Fitting an antibody to the charged face of a HicA toxin

How does an antibody hold a surface where acidic and basic side chains sit close together, interspersed with nonpolar ones? Any charge it covers loses water and needs a partner in return. That was the problem posed by this site on a bacterial HicA family toxin from a type II toxin-antitoxin system.

The target sequence was: MPRLAPIHYTEFEAFLEKIGCEYVRTEGDHNIWRKPGLKRPIVVRKKKDLPVFEIKSNLRTLGMTTDEYLKKLGK

The starting antibody Fv was: VH: EVQLVESGGGLVKPGGSLKLSCAASGFTFSDSVMSWVRQSPEKRLEWVAEVLPLDGSKYYPDTLTGRFTISRDNAKNTLYLEMTSLRSEDTAMYYCASLRIKYNYWGQGTLVTVSA VL: DIVMTQSPSSLAVSVGEKVTMSCRSSQSLLDDDGKNNFLAWFQQKPGQSPKMLIYWGSTRYSGVPDRFTGSGSGTDFTLTISSVQAEDLAVYYCKQHFILHTFGGGTKLEIK

Predicted starting complex, target first:
Amino acid sequence: MPRLAPIHYTEFEAFLEKIGCEYVRTEGDHNIWRKPGLKRPIVVRKKKDLPVFEIKSNLRTLGMTTDEYLKKLGK
Amino acid sequence: EVQLVESGGGLVKPGGSLKLSCAASGFTFSDSVMSWVRQSPEKRLEWVAEVLPLDGSKYYPDTLTGRFTISRDNAKNTLYLEMTSLRSEDTAMYYCASLRIKYNYWGQGTLVTVSA
Amino acid sequence: DIVMTQSPSSLAVSVGEKVTMSCRSSQSLLDDDGKNNFLAWFQQKPGQSPKMLIYWGSTRYSGVPDRFTGSGSGTDFTLTISSVQAEDLAVYYCKQHFILHTFGGGTKLEIK
């Protein structure tokens, strides 16, 4: 059972910065991010509470497990 | 106010070693991707190294062939560049920098001169 | 490895004139979705550290005057200054960030 919780999009974006991702552009209601070596961008909707399934989708693109993510957050 | 203050530059003989430091303040250093960039006497800019804040992953251009090591101490808000096997072409002003689009910060630089 | 080539190496103009300078990369810097280029322009005034002017090929950094315009896509990029001011005396660098970071050799702008 995943222990992820919804997170404000700016907090998730702060995490993206810490792991080397960089903001590329805004398209409507979402921000596009890239990291060197990724084959596709990370898409972050500008939402107060990003749902867990969107966080998981972005972690898959990053090649990162839920446990790795929680460890890097210090949880 | 953001400040990046480099130190540790000086005159070194070819083959020598030097360790540069960069003291950071005015922003959350432990959250920031940090880099070293050097500028030759001919004003050419070259990115030298980058280190991630969270897992400490380090990146270098192929041209430096393992002679330089970037490191950070988040508790001291300090970035380091350890240089070994120095050559005359390493003579440059060395800048501590954040090259992020949201936050583009550069220090004043510290001069490294490699000369016999 | 991505090679960045800038031209001309230097130029001199009078205040009020239009200036165009070029940056070419050895491979495309265009994002996979065809929308943004991983290219930035920097300005370095005498005695100062570099400062970002343009990112993603054409977006002006905060506080940069409208006279600075970045254009181009893929491998060929242009920085244009529509009406040069005395304070624009500087060396201008392009930088790719598609794979790590590589600066161009710079274009020195002098004011006659």

All structures and binding outcomes here were computed, and none was measured. Numbering is sequential along each chain, with no antibody scheme applied. Binder residues are marked heavy-chain or light-chain, and each design was built on the incumbent, the best one so far.

Heavy-chain P53V + N104H + light-chain I99V was expected to weaken binding. The proline had rested against target K18, while the other two positions had no lasting contact. The variant could not be placed reliably on the target, so the cause remained open.

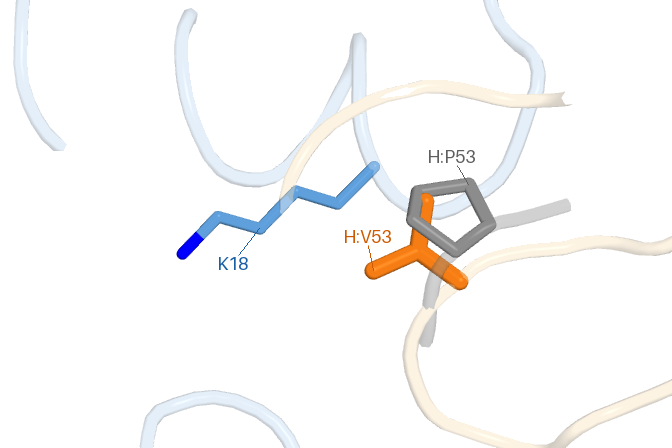
Heavy-chain P53V beside target K18, with the old side chain gray, the new one orange and the target blue. Each close-up shows one of several predicted models, with close polar atoms joined by dashes; the text follows the consensus of the predictions, so the two can differ.

After heavy-chain P53G + L54F + light-chain D32G, the binder was predicted to bind more loosely. The proline had touched target K18, the leucine F15, K18 and K72, and the aspartate had paired with R34. Without a dependable new structure, no single replacement could be blamed.

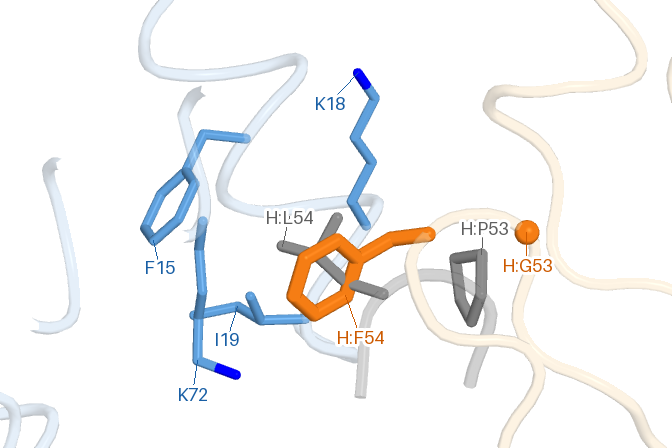
Heavy-chain P53G + L54F near target F15, K18, I19 and K72.

The heavy-chain L54D + R100K variant was dropped as a poorer predicted binder. Its placement was uncertain. Aspartate may have suited the leucine's nonpolar contacts badly, and lysine may not have reproduced the arginine's hold on target E22 and the C21 backbone.

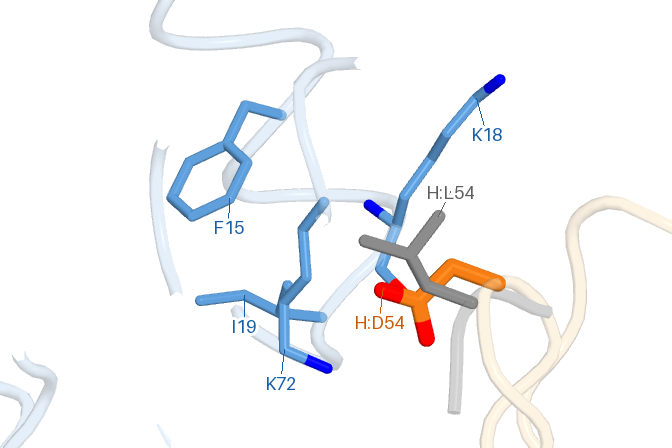
Heavy-chain L54D near target F15, K18, I19 and K72.

With light-chain F38N, the binder was predicted to grip the target worse. The ring had lain against target R34. No trustworthy arrangement emerged, but a small amide was plausibly a poor substitute for that broad surface.

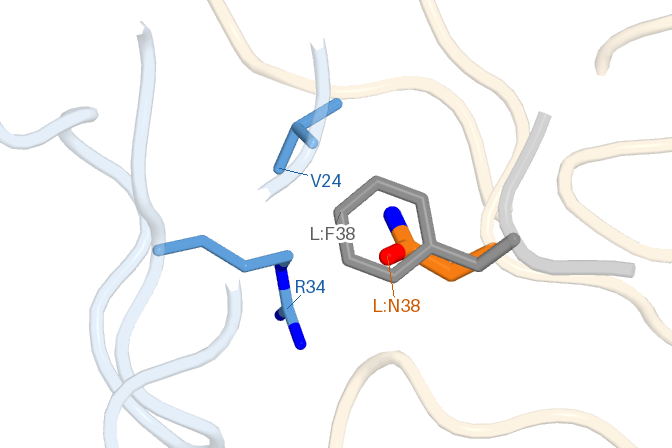
Light-chain F38N beside target V24 and R34.

Once heavy-chain K102R + light-chain N36D + Y55H went ahead, the incumbent was outperformed in predicted binding, and all three were kept. Light-chain N36 had touched target V24 and hydrogen-bonded to R25; aspartate formed salt bridges with both R25 and R34, a natural match for neighbouring positive charges. The heavy-chain lysine had only grazed target E17, whereas arginine paired with E13 and leaned on Y23. The histidine merely brushed target V24. The credit could not be divided.

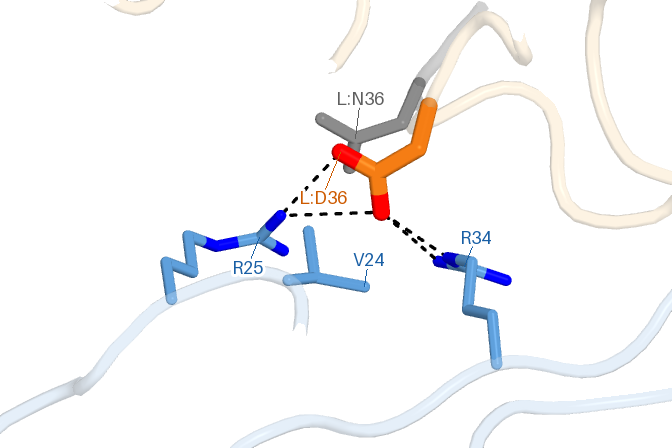
Light-chain N36D with target V24, R25 and R34, the old binder overlaid on the new pose.

Heavy-chain D31Q + R102V was expected to reduce affinity. Glutamine still touched target K18 but lost the salt bridge, and valine gave up target E13 and Y23, scarcely reaching E17. Removing two charge pairs together was a plausible cause.

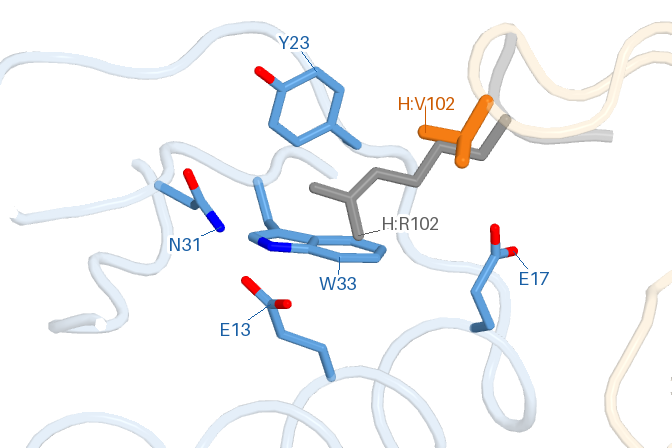
Heavy-chain R102V near target E13, E17, Y23 and W33.

After heavy-chain D55I + I101L + Y103H, the binder was predicted to hold on far more loosely. The original residues had respectively paired with target K72, rested on Y23 and skimmed E17. Isoleucine could not replace that salt bridge, but no reliable structure was available to explain so large a fall.

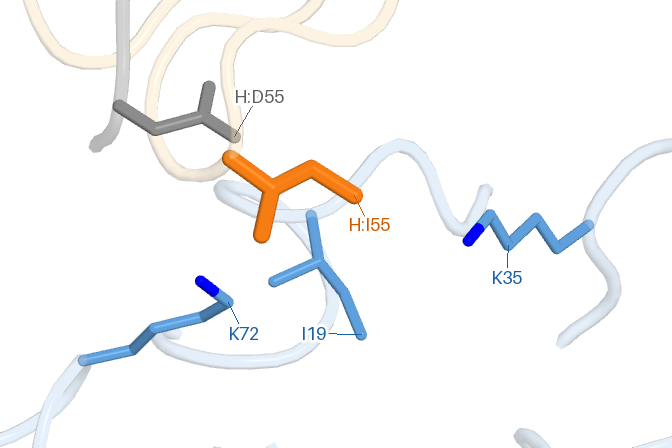
Heavy-chain D55I near target I19, K35 and K72.

The heavy-chain R100F variant was set aside, with weaker modelled binding. Arginine had paired with target E17 and hydrogen-bonded to the G20 and C21 backbone. Phenylalanine covered much the same stretch without those bonds. Although heavy-chain R102 picked up target E17, bulk alone apparently did not suffice.

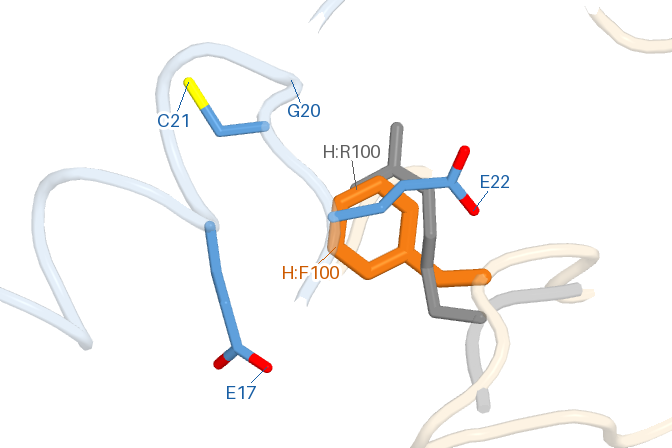
Heavy-chain R100F with target E17, G20, C21 and E22.

With heavy-chain P53A + R102K + light-chain I99G, the predicted grip was about the same, and the incumbent stayed. Alanine, which has the backbone NH that proline lacks, bonded to the backbone of target K18. Lysine traded target E13 and Y23 for contact with E17, the glycine position stayed disengaged, and light-chain H97 lost its bond to target E22. Gains and losses may have cancelled.

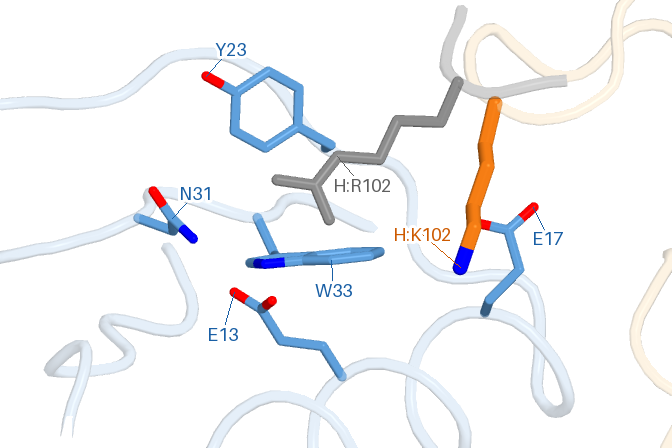
Heavy-chain R102K near target E13, E17, Y23 and W33.

When light-chain D32N went in, the incumbent was surpassed in computed binding, and the replacement was kept. Aspartate had by then hardly reached target L38; asparagine hydrogen-bonded to its backbone. An amide can donate a hydrogen bond where a carboxylate cannot, which probably helped. Heavy-chain R102 also gained contact with target W33.

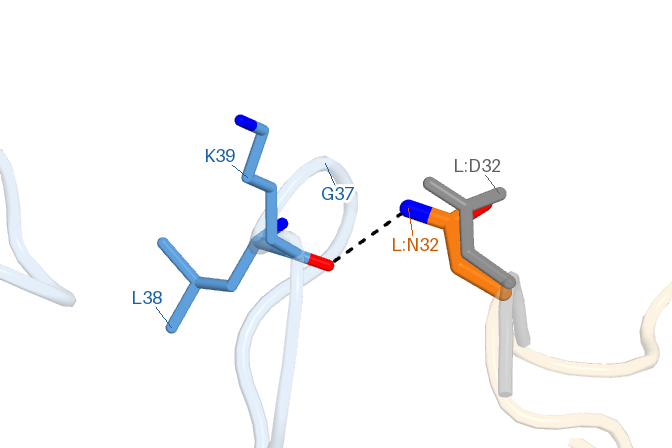
Light-chain D32N beside target G37, L38 and K39.

Heavy-chain R100L + R102K + Y103F was expected to weaken binding greatly. Leucine lost the salt bridges to target E17 and E22 and the bond to the C21 backbone. Lysine let go of target Y23 and W33, and phenylalanine only grazed E17, where tyrosine had rested. This loop, CDR-H3, seemed largely to have disengaged.

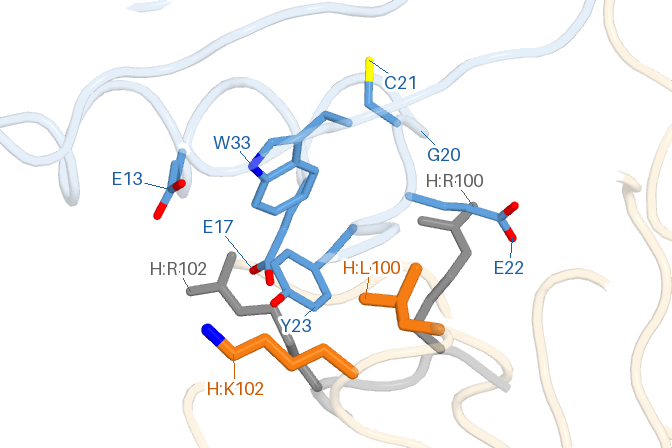
Heavy-chain R100L + R102K near target E17, C21, E22, Y23 and W33.

After heavy-chain L52I + light-chain D36W + F38V, the binder was predicted to hold on less tightly. Isoleucine made fuller contact with target I19 and G20, and tryptophan spread across V24, R25, I32 and P41. But the salt bridges to target R25 and R34 vanished, and valine kept R34 while losing P36. The added packing apparently could not compensate.

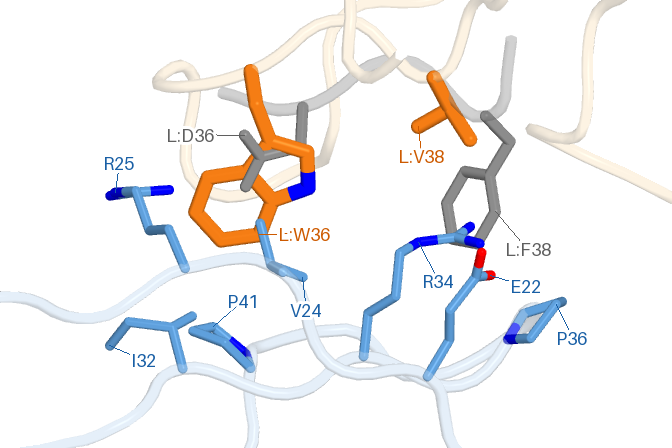
Light-chain D36W + F38V with target V24, R25, I32, R34, P36 and P41.

The heavy-chain P53A + L54I variant was a keeper, predicted to bind better. Both new residues formed backbone hydrogen bonds with target K18, and isoleucine added I19 to the leucine's contacts with F15, K18 and K72. A snugger fit against the helix may have outweighed losses elsewhere, including the bridge from heavy-chain R100 to target E17.

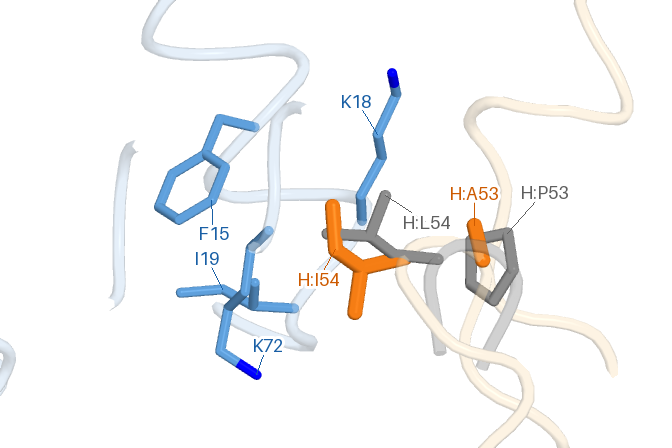
Heavy-chain P53A + L54I with target F15, K18, I19 and K72.

With heavy-chain S30D + I101K, the binder's modelled grip improved, and both were carried forward. Aspartate, like serine, only skimmed target K18. Lysine exchanged the isoleucine's contact with target Y23 for a salt bridge to E17, a tempting explanation, though it was never tried alone. Meanwhile heavy-chain D31 gained a backbone bond to target K18, and heavy-chain R102 lost target E13 and W33.

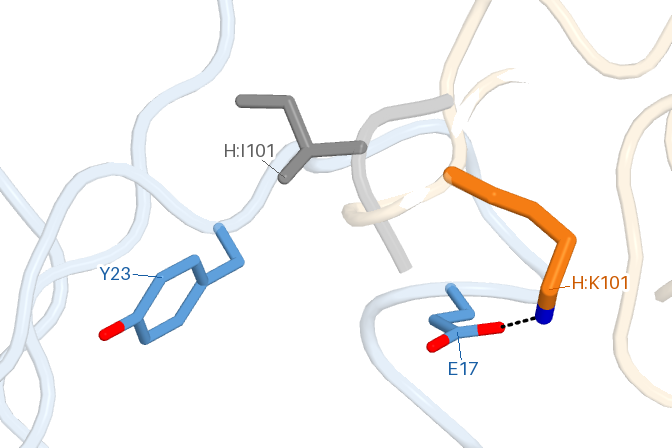
Heavy-chain I101K beside target E17 and Y23.

When heavy-chain D31S + light-chain F98L was made, the incumbent was matched in predicted binding and kept its place. Serine lost the salt bridge to target K18 but retained the packing and backbone bond, and leucine met target P36 as phenylalanine had. That salt bridge therefore looked dispensable.

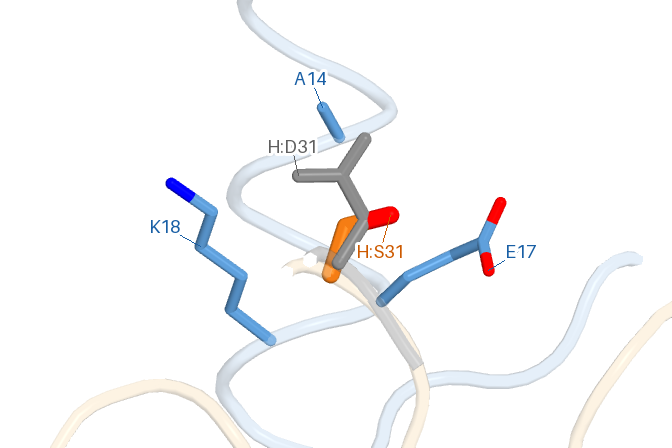
Heavy-chain D31S near target A14, E17 and K18.

Light-chain D33L + D36N was expected to loosen binding. Both aspartates had paired with target R34, and the second also with R25. Leucine instead lay against target R34, R40 and P41, while asparagine hydrogen-bonded to R25. Neutral contacts seemed to serve these arginines less well than acids.

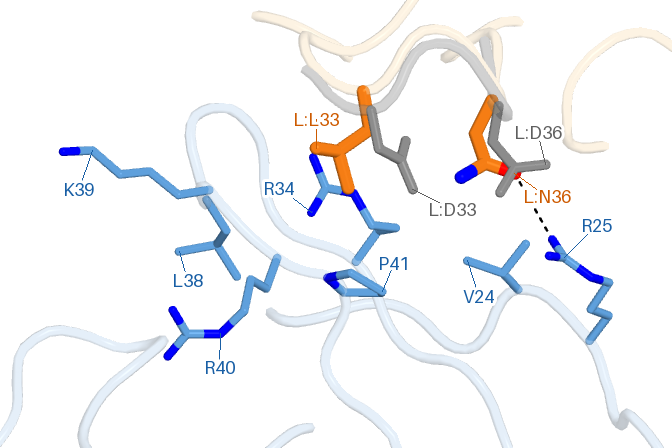
Light-chain D33L + D36N with target R25, R34, R40 and P41.

After heavy-chain R100Y + light-chain D31K, the binder was predicted to bind much more weakly. The replacements removed the charge partners of target E22 and R34, and lysine may have been repelled by the latter. With no credible placement, that remained an inference.

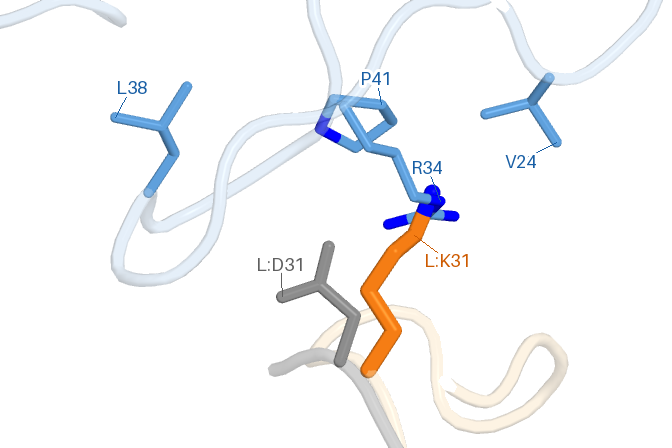
Light-chain D31K near target V24, R34, L38 and P41, the variant overlaid on the earlier design's pose.

The best design overall carried heavy-chain S30D + P53A + L54I + I101K + K102R and light-chain D32N + N36D + Y55H. It was predicted to bind far better than the start, with a confidently modelled interface.

Its sequence was: VH: EVQLVESGGGLVKPGGSLKLSCAASGFTFDDSVMSWVRQSPEKRLEWVAEVLAIDGSKYYPDTLTGRFTISRDNAKNTLYLEMTSLRSEDTAMYYCASLRKRYNYWGQGTLVTVSA VL: DIVMTQSPSSLAVSVGEKVTMSCRSSQSLLDNDGKDNFLAWFQQKPGQSPKMLIHWGSTRYSGVPDRFTGSGSGTDFTLTISSVQAEDLAVYYCKQHFILHTFGGGTKLEIK

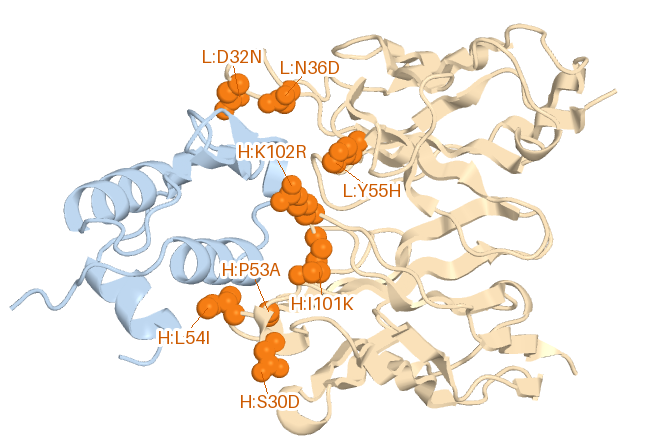
The final complex, with the target pale blue, the binder pale orange and side chains changed from the start as orange spheres.

The predictions favored matching each patch of the target separately. Target R25 and R34 called for acids at light-chain 31, 33 and 36, supported by phenylalanine at light-chain 38, while an amide at light-chain 32 suited the target's L38 backbone. The patch around target E17, E22 and Y23 preferred basic residues at heavy-chain 100 to 102, most clearly arginine at 100. The helix bearing target F15, K18 and I19 was best met by alanine and isoleucine at heavy-chain 53 and 54, combining backbone hydrogen bonds with nonpolar packing. Although most replacements were judged in groups, the predictions argued against shrinking the ring at light-chain 38, putting charge at heavy-chain 54, or trading the light-chain acids and heavy-chain R100 for nonpolar bulk.